Fitting an antibody to a U-box domain

How does an antibody hold a surface where greasy side chains lie among exposed backbone groups? It has to cover the former without stranding the latter, which give up hydrogen bonds to water when buried. That is the problem posed by the U-box domain of Arabidopsis thaliana U-box domain-containing protein 29.

The target sequence: TVPSFFKCPISLDVMRSPVSLCTGVTYDRASIQRWLDGGNNTCPATMQLLKTKDFVPNLTLQRLINIWSDSIGRR

The starting antibody Fv: VH: EVQLVQSGAEVKKPGSSVKVSCKASGYTRTAYHMHWVRQAPGQGLEWIGEIGTFLEIAKYNQKFKDRATLTVDKSTSTAYMELSSLRSEDTAVYYCARVDLSRFNPYPDVWGQGTLVTVSS VL: DIQMTQSPSSVSASVGDRVTITCKASQSIDNNLAWYQQKPGKSPKLLIYKAGNLQSGVPSRFSDSGSGTDFTLTISSLQPEDFATYFCQQHYDLPWTFGGGTKVEIK

Computed backbone of the complex, before any changes:
Amino acid sequence: TVPSFFKCPISLDVMRSPVSLCTGVTYDRASIQRWLDGGNNTCPATMQLLKTKDFVPNLTLQRLINIWSDSIGRR
Amino acid sequence: EVQLVQSGAEVKKPGSSVKVSCKASGYTRTAYHMHWVRQAPGQGLEWIGEIGTFLEIAKYNQKFKDRATLTVDKSTSTAYMELSSLRSEDTAVYYCARVDLSRFNPYPDVWGQGTLVTVSS
Amino acid sequence: DIQMTQSPSSVSASVGDRVTITCKASQSIDNNLAWYQQKPGKSPKLLIYKAGNLQSGVPSRFSDSGSGTDFTLTISSLQPEDFATYFCQQHYDLPWTFGGGTKVEIK
């Protein structure tokens, strides 16, 4: 099964490029970018108004997802 | 198509509680926010609150914060709104309305049929 | 809370008439406004979202204009199925707030 913390809160799919908002919630880059580009000013998961629309890569989570993905592909 | 099917009409006495269900049918593999709105007879619409399905975090209109509880059961695709300490002015049709996050806009794509709650002695 | 003042409260019109409904917000809401249609005993139906965006399946005779605080819904040629109550709603800030409604009645 896919660990829940690897899933994007918008798409519910495994994140390909995890990025974090100022609220601390991590999304797949493509999904959160579309959400923000649509004029939405809130964090979808927390429903909090965002102080900034900037987001940063979650490199640690990316590494964990890659390790997990490799482990299931080798089985 | 997704449909939201709400539980049936209820008649309640003042001081009691009511729990209205809102079950989604159809495709349910998307993240969504469920909003709850009520409409008193002959009056406009009033927002009660919303709940997100991913973290199950709810936000409430301050007017209802102490009496309303929103929950979701993801295994049954059902959202619930419970309102306690009922008064006659709580008589209204209660609606659920879904915002599908995968459509990337904050507007409801579907509304439930409404549940009439009548509070009378 | 953002107050939404809607006018008129009712309008009597004939099939084919042009109907205009206005909605005023107590503060700027940019384009964060939706219009709904509600028929007796039925739930609201979204017509227009984010001011100017027609919901899929809604006839082109429905349009809106405005931004900031003043918004207008127009039905260019009223059809029999358009006799209903119409509400505006802001989603700029929580709580969501709605206009008081405009009942469009057959003359």

All structures and substitution effects here are computed predictions, not measurements. H: and L: mark the antibody's heavy and light chains, numbered sequentially, and target residues have no prefix. Each variant is compared with the baseline, the best design so far.

At the start, H:Phe104 lies against Ile10, Ser31, Arg34 and Trp35, with H:Leu101 also on Trp35. H:His33 meets Pro44 and Met47, while H:Ala31 and H:Phe54 cover the loop from Pro9 to Leu12.

Changing H:phenylalanine 54 to tyrosine and H:proline 106 to threonine leaves predicted binding about the same. The tyrosine keeps Pro9 and adds hydrogen bonds to the Ser4 and Lys7 backbones, while the threonine trades Asn40 for Trp35. New hydrogen bonds need not bring a net gain.

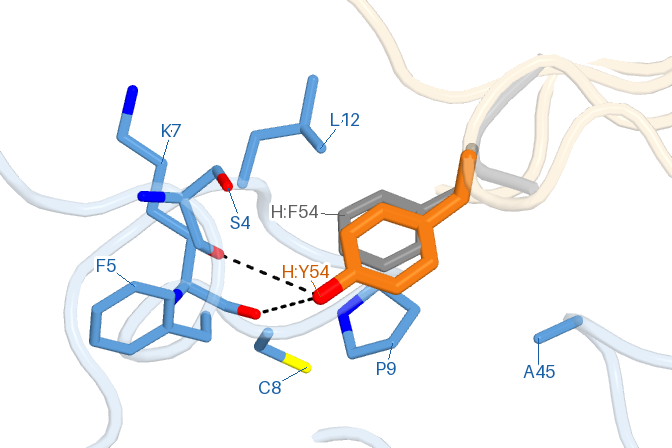
H:phenylalanine 54 to tyrosine near Ser4, Lys7 and Pro9, with the old side chain gray, the new orange and the target blue. These views use one predicted model apiece and draw its polar contacts as dashes; a bond that most other predictions lack is treated as absent in the text.

With H:alanine 31 to glycine and L:glycine 52 to asparagine, the prediction hardly moves. H:Gly31 swaps packing against Ile10 and Leu12 for a backbone hydrogen bond with Ile10, perhaps an even trade. L:Asn52 makes no lasting contact.

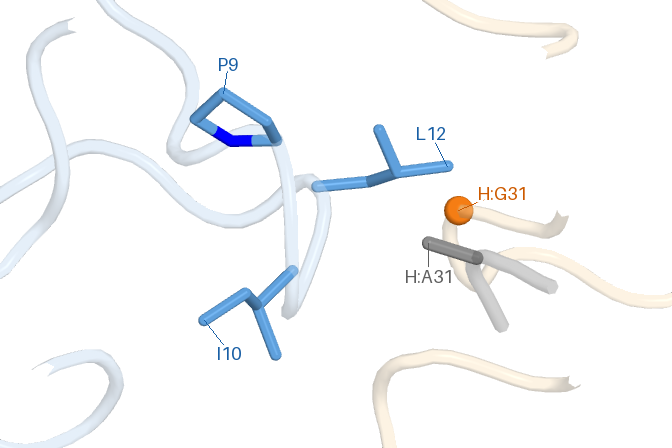
H:alanine 31 to glycine beside Ile10 and Leu12.

Taking H:glycine 52 to tyrosine and H:isoleucine 57 to phenylalanine gives a comparable predicted binder. The tyrosine reaches Pro9 and Ala45 and bonds to the Pro9 backbone. Meanwhile H:Phe57 and H:Glu50 lose Met47, which may cancel the benefit.

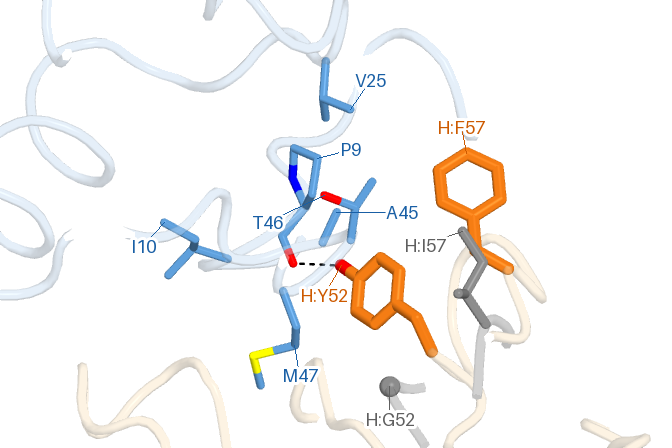
H:glycine 52 to tyrosine and H:isoleucine 57 to phenylalanine near Pro9, Ala45 and Thr46.

Together, H:arginine 29 to isoleucine and H:phenylalanine 104 to glutamine are predicted to weaken binding greatly. No reliable pose emerges. The arginine only grazed Leu12, so losing the well-packed ring is the likelier cause, though the two effects are not separated.

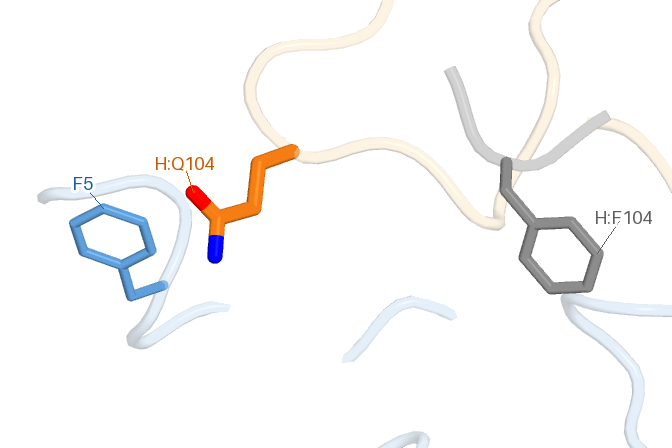
H:phenylalanine 104 to glutamine near Phe5, with the old binder overlaid on the new pose.

The variant with H:alanine 31 to serine and H:phenylalanine 54 to threonine is a poorer predicted binder. Both keep their partners, the serine adds a bond to the Pro9 backbone, and the threonine reaches Leu12. Threonine may cover Pro9 less well than a ring, and H:Ile57 and H:Lys59 also leave Met47.

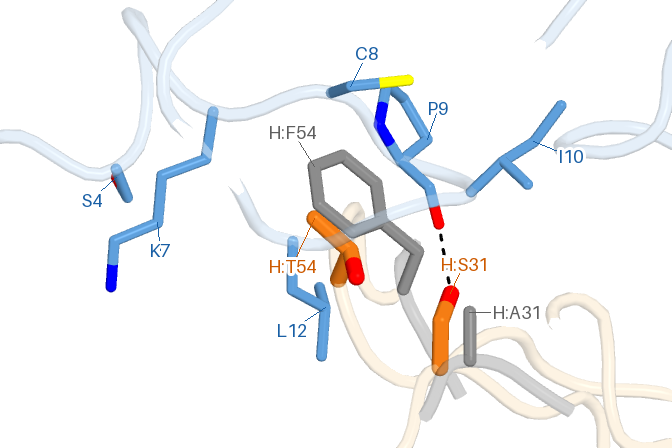
H:alanine 31 to serine and H:phenylalanine 54 to threonine by Pro9, Ile10 and Leu12.

Changing H:glutamate 50 to tryptophan and H:phenylalanine 104 to aspartate makes a far poorer predicted binder. The tryptophan keeps Met47 and adds Thr42, but the aspartate abandons Ile10 and Trp35 and only skims Arg34 and Gly38. A short, charged group probably suits this greasy patch badly, even with an arginine nearby.

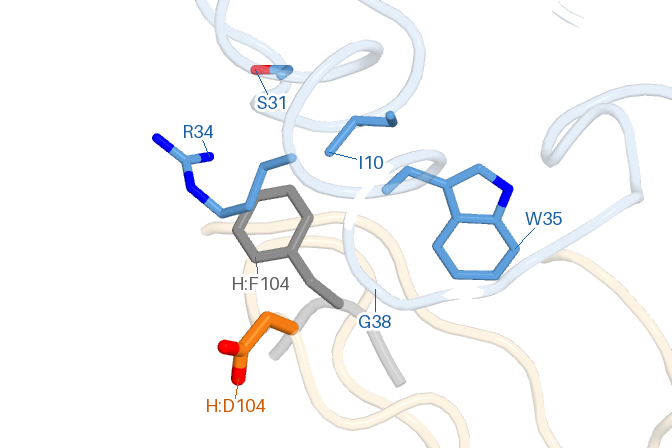
H:phenylalanine 104 to aspartate near Ile10, Arg34 and Trp35.

Pairing H:alanine 31 to glycine with H:tyrosine 32 to leucine has little predicted effect. This time the glycine merely brushes Pro9, Ile10 and Leu12, suggesting that alanine's packing is dispensable. Neither H:Tyr32 nor its replacement steadily touches the target.

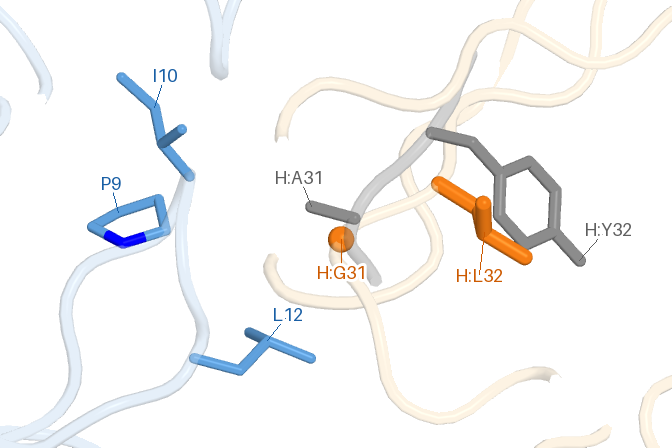
H:alanine 31 to glycine and H:tyrosine 32 to leucine near Pro9, Ile10 and Leu12.

The substitutions H:arginine 29 to glutamate and H:leucine 55 to alanine are predicted to weaken binding. Glutamate, like arginine, scarcely reaches Leu12, while alanine loses most of leucine's contact with Ala45. Either the lost packing or the reversed charge could be responsible.

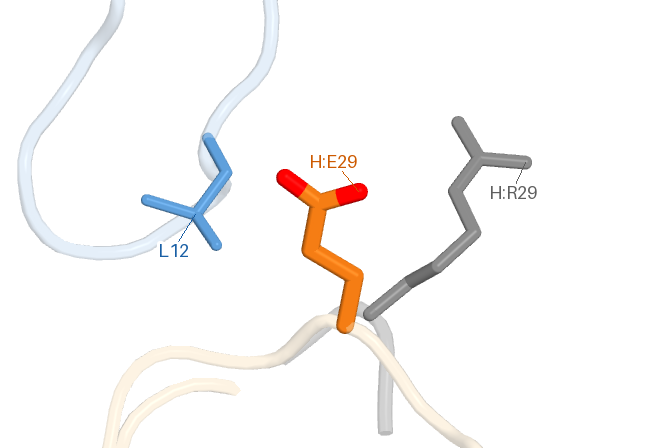
H:arginine 29 to glutamate beside Leu12.

With H:lysine 59 to tyrosine and H:phenylalanine 104 to leucine, predicted binding weakens sharply. The tyrosine exchanges Met47 for Thr46 and Gln48. Leucine holds Arg34 and Trp35 but loses Ile10, Ser31 and the backbone bond to Asn40, suggesting that this site needs a ring's breadth as well as its greasiness.

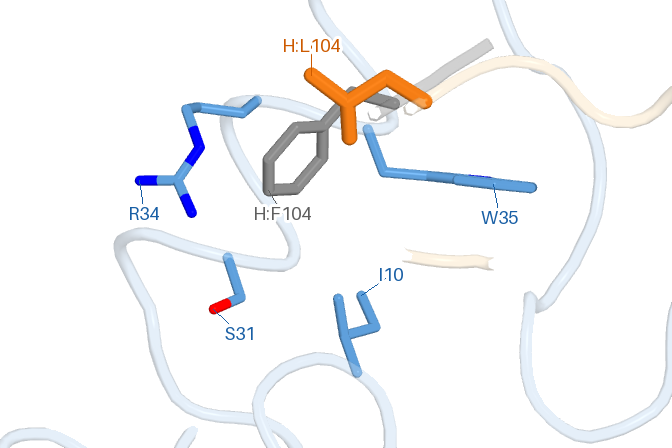
H:phenylalanine 104 to leucine among Ile10, Ser31, Arg34 and Trp35.

Combining H:histidine 33 to tyrosine with H:arginine 103 to lysine yields a much poorer predicted binder. The tyrosine keeps Met47 and the bond to the Pro44 backbone, but its packing shifts from Pro44 to Trp35. Neither H:Arg103 nor the lysine has a steady partner. These contacts do not explain so large a drop.

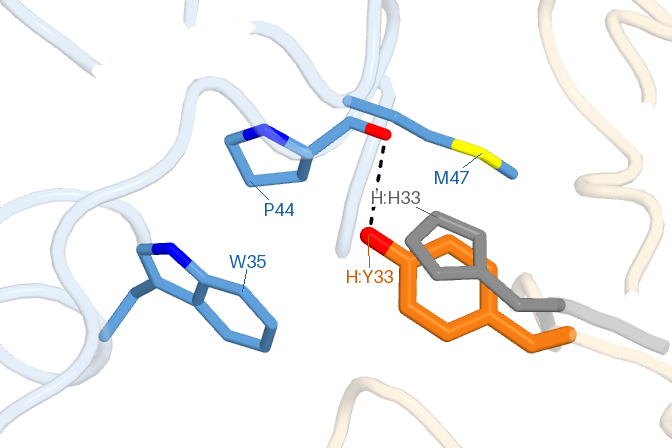
H:histidine 33 to tyrosine near Trp35, Pro44 and Met47.

Changing H:arginine 29 to valine and H:alanine 31 to lysine is predicted to weaken binding severely. The antibody cannot be placed with confidence. A long, charged lysine may not fit where alanine met Ile10 and Leu12, although the valine could also disturb the binder's loop.

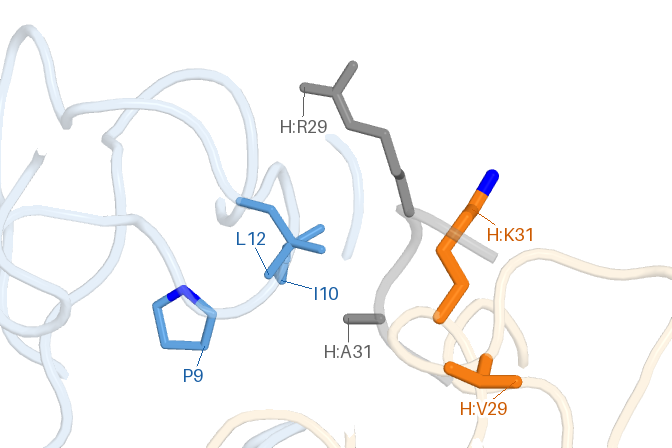
H:arginine 29 to valine and H:alanine 31 to lysine with Pro9, Ile10 and Leu12.

A variant carrying H:asparagine 105 to phenylalanine and L:glycine 52 to serine is a poorer predicted binder. The asparagine's faint touch on Trp35 disappears, and neither new residue engages the target. L:Lys50 loses its bond to the Gly38 backbone, so the cost may be indirect.

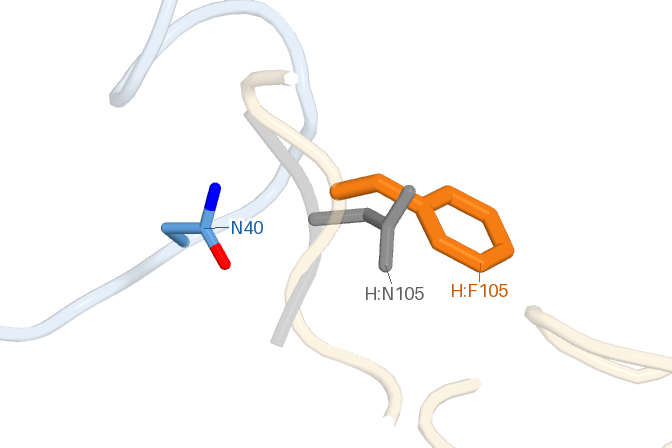
H:asparagine 105 to phenylalanine near Asn40.

Taking H:histidine 33 to aspartate and H:phenylalanine 104 to tyrosine makes predicted binding far weaker. There is no trustworthy pose to inspect. A charge beside Pro44 and Met47 could be costly, as could an extra hydroxyl near Ile10 and Trp35.

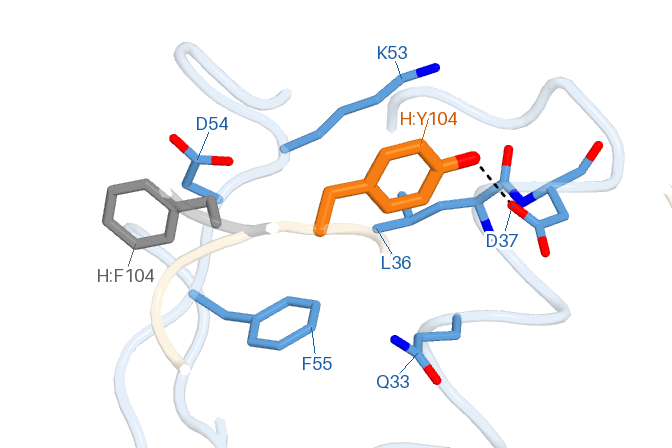
H:phenylalanine 104 to tyrosine near Gln33, Leu36 and Phe55, with the old binder overlaid on the new pose.

When H:histidine 33 to tyrosine comes with H:asparagine 105 to threonine, the result is a poorer predicted binder. The tyrosine hydrogen-bonds to the backbone from Cys43 to Met47, and the threonine stays peripheral. However, H:Ala31 loses Ile10, and H:Ile57 and H:Lys59 lose Met47, so the larger ring may fit at its neighbors' expense.

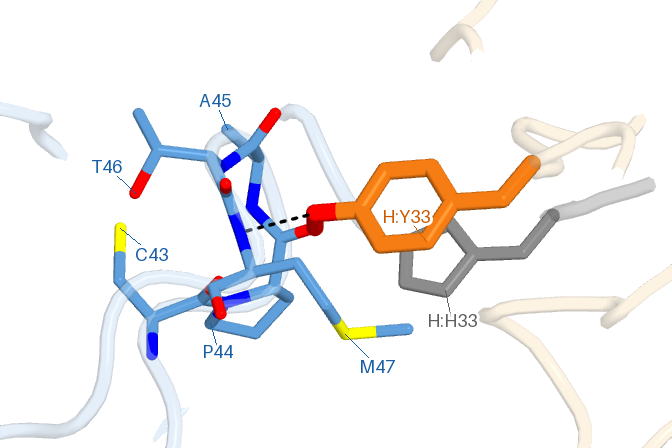
H:histidine 33 to tyrosine along Cys43 to Met47.

Changing H:arginine 29 to lysine and H:alanine 31 to glycine is predicted to strengthen binding, and this variant becomes the baseline. The lysine only grazes Ser11 and Leu12. The glycine replaces alanine's packing with a backbone bond to Ile10, perhaps because it can approach more closely, and H:Leu101 also reaches Ile10. Since earlier variants with this glycine were neutral, the lysine or the pairing probably matters.

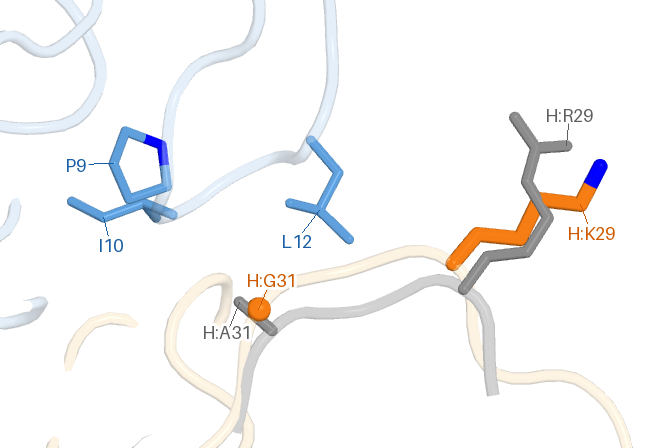
H:arginine 29 to lysine and H:alanine 31 to glycine near Pro9, Ile10 and Leu12.

Adding H:phenylalanine 54 to tyrosine and H:serine 102 to alanine gives a slightly better predicted binder, and both carry forward. The ring stays on Pro9 while trading Leu12 for Ala45, and the alanine, like the serine, just skims Ile10. L:Lys50 recovers the Gly38 bond lost in the previous step, which may help.

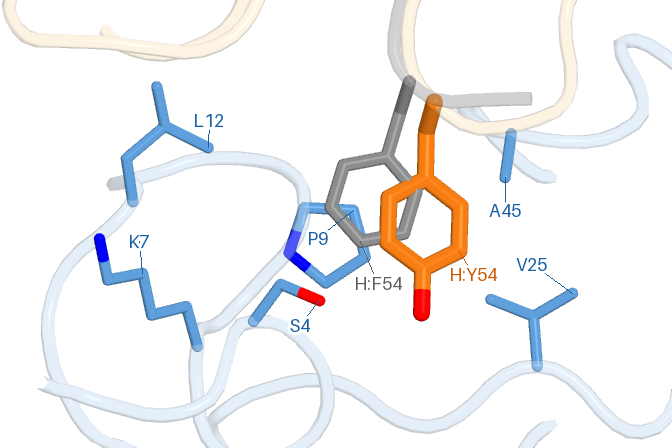
H:phenylalanine 54 to tyrosine near Pro9, Leu12 and Ala45.

With H:proline 106 to threonine and L:histidine 91 to asparagine, the antibody is a better predicted binder, and both join the baseline. The proline had only brushed Asn40, whereas threonine rests against Trp35, plausibly covering more of its ring. L:Asn91, like the histidine, has no steady contact. The same threonine appeared in a neutral variant earlier, so its value may depend on the other substitutions.

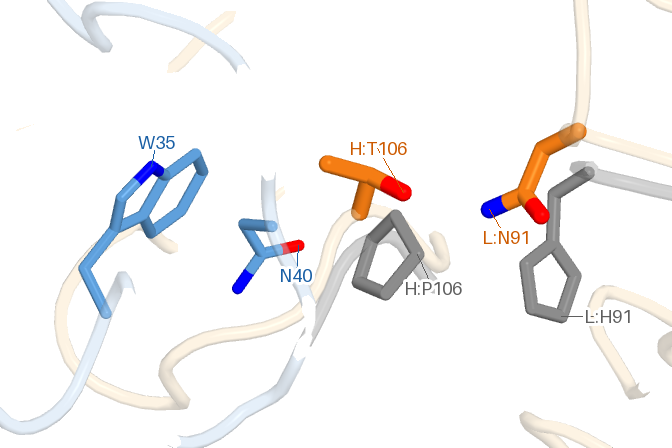
H:proline 106 to threonine and L:histidine 91 to asparagine with Trp35 and Asn40.

Changing H:asparagine 105 to leucine and H:threonine 106 to tyrosine leaves predicted binding level, so the baseline stands. Leucine gives up faint contacts with Trp35 and Asn40, and tyrosine meets Trp35 as threonine did. The added bulk brings no evident advantage.

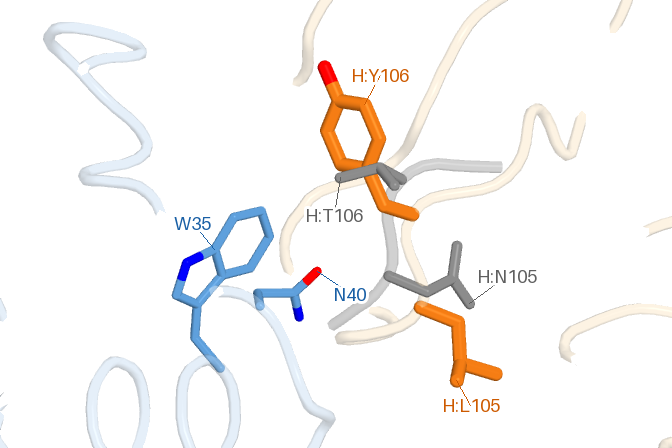
H:asparagine 105 to leucine and H:threonine 106 to tyrosine near Trp35 and Asn40.

The best design therefore carries H:Lys29, H:Gly31, H:Tyr54, H:Ala102, H:Thr106 and L:Asn91. It is a far better predicted binder than the start, with a confidently modelled interface.

Its sequence: VH: EVQLVQSGAEVKKPGSSVKVSCKASGYTKTGYHMHWVRQAPGQGLEWIGEIGTYLEIAKYNQKFKDRATLTVDKSTSTAYMELSSLRSEDTAVYYCARVDLARFNTYPDVWGQGTLVTVSS VL: DIQMTQSPSSVSASVGDRVTITCKASQSIDNNLAWYQQKPGKSPKLLIYKAGNLQSGVPSRFSDSGSGTDFTLTISSLQPEDFATYFCQQNYDLPWTFGGGTKVEIK

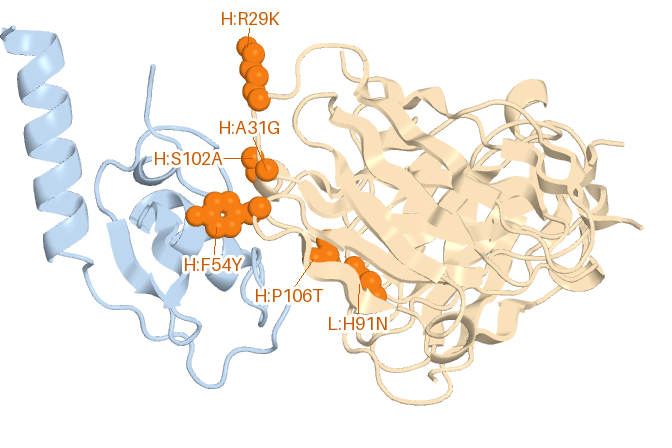
The final complex, with the target pale blue, the binder pale orange and the substituted side chains as orange spheres.

The predictions favor nonpolar cover over Ile10 and Trp35, supplied by H:Phe104 and H:Leu101, with H:Thr106 joining on Trp35. They also favor partners for the target's exposed backbone: a tiny H:Gly31 at Ile10, a compact H:His33 at Pro44, H:Lys59 at Met47 and L:Lys50 at Gly38. An aromatic ring such as H:Tyr54 suits Pro9, while the aliphatic H:Leu55 and H:Ile57 cover Ala45 and Thr46.

What to avoid is less certain, because the substitutions come in pairs. Still, every variant replacing H:Phe104 or H:His33 is a poorer predicted binder, as are those that shrink H:Phe54 or H:Leu55, enlarge H:Ala31, or remove the positive charge of H:Arg29. The predictions favor keeping the central rings and making modest changes around them.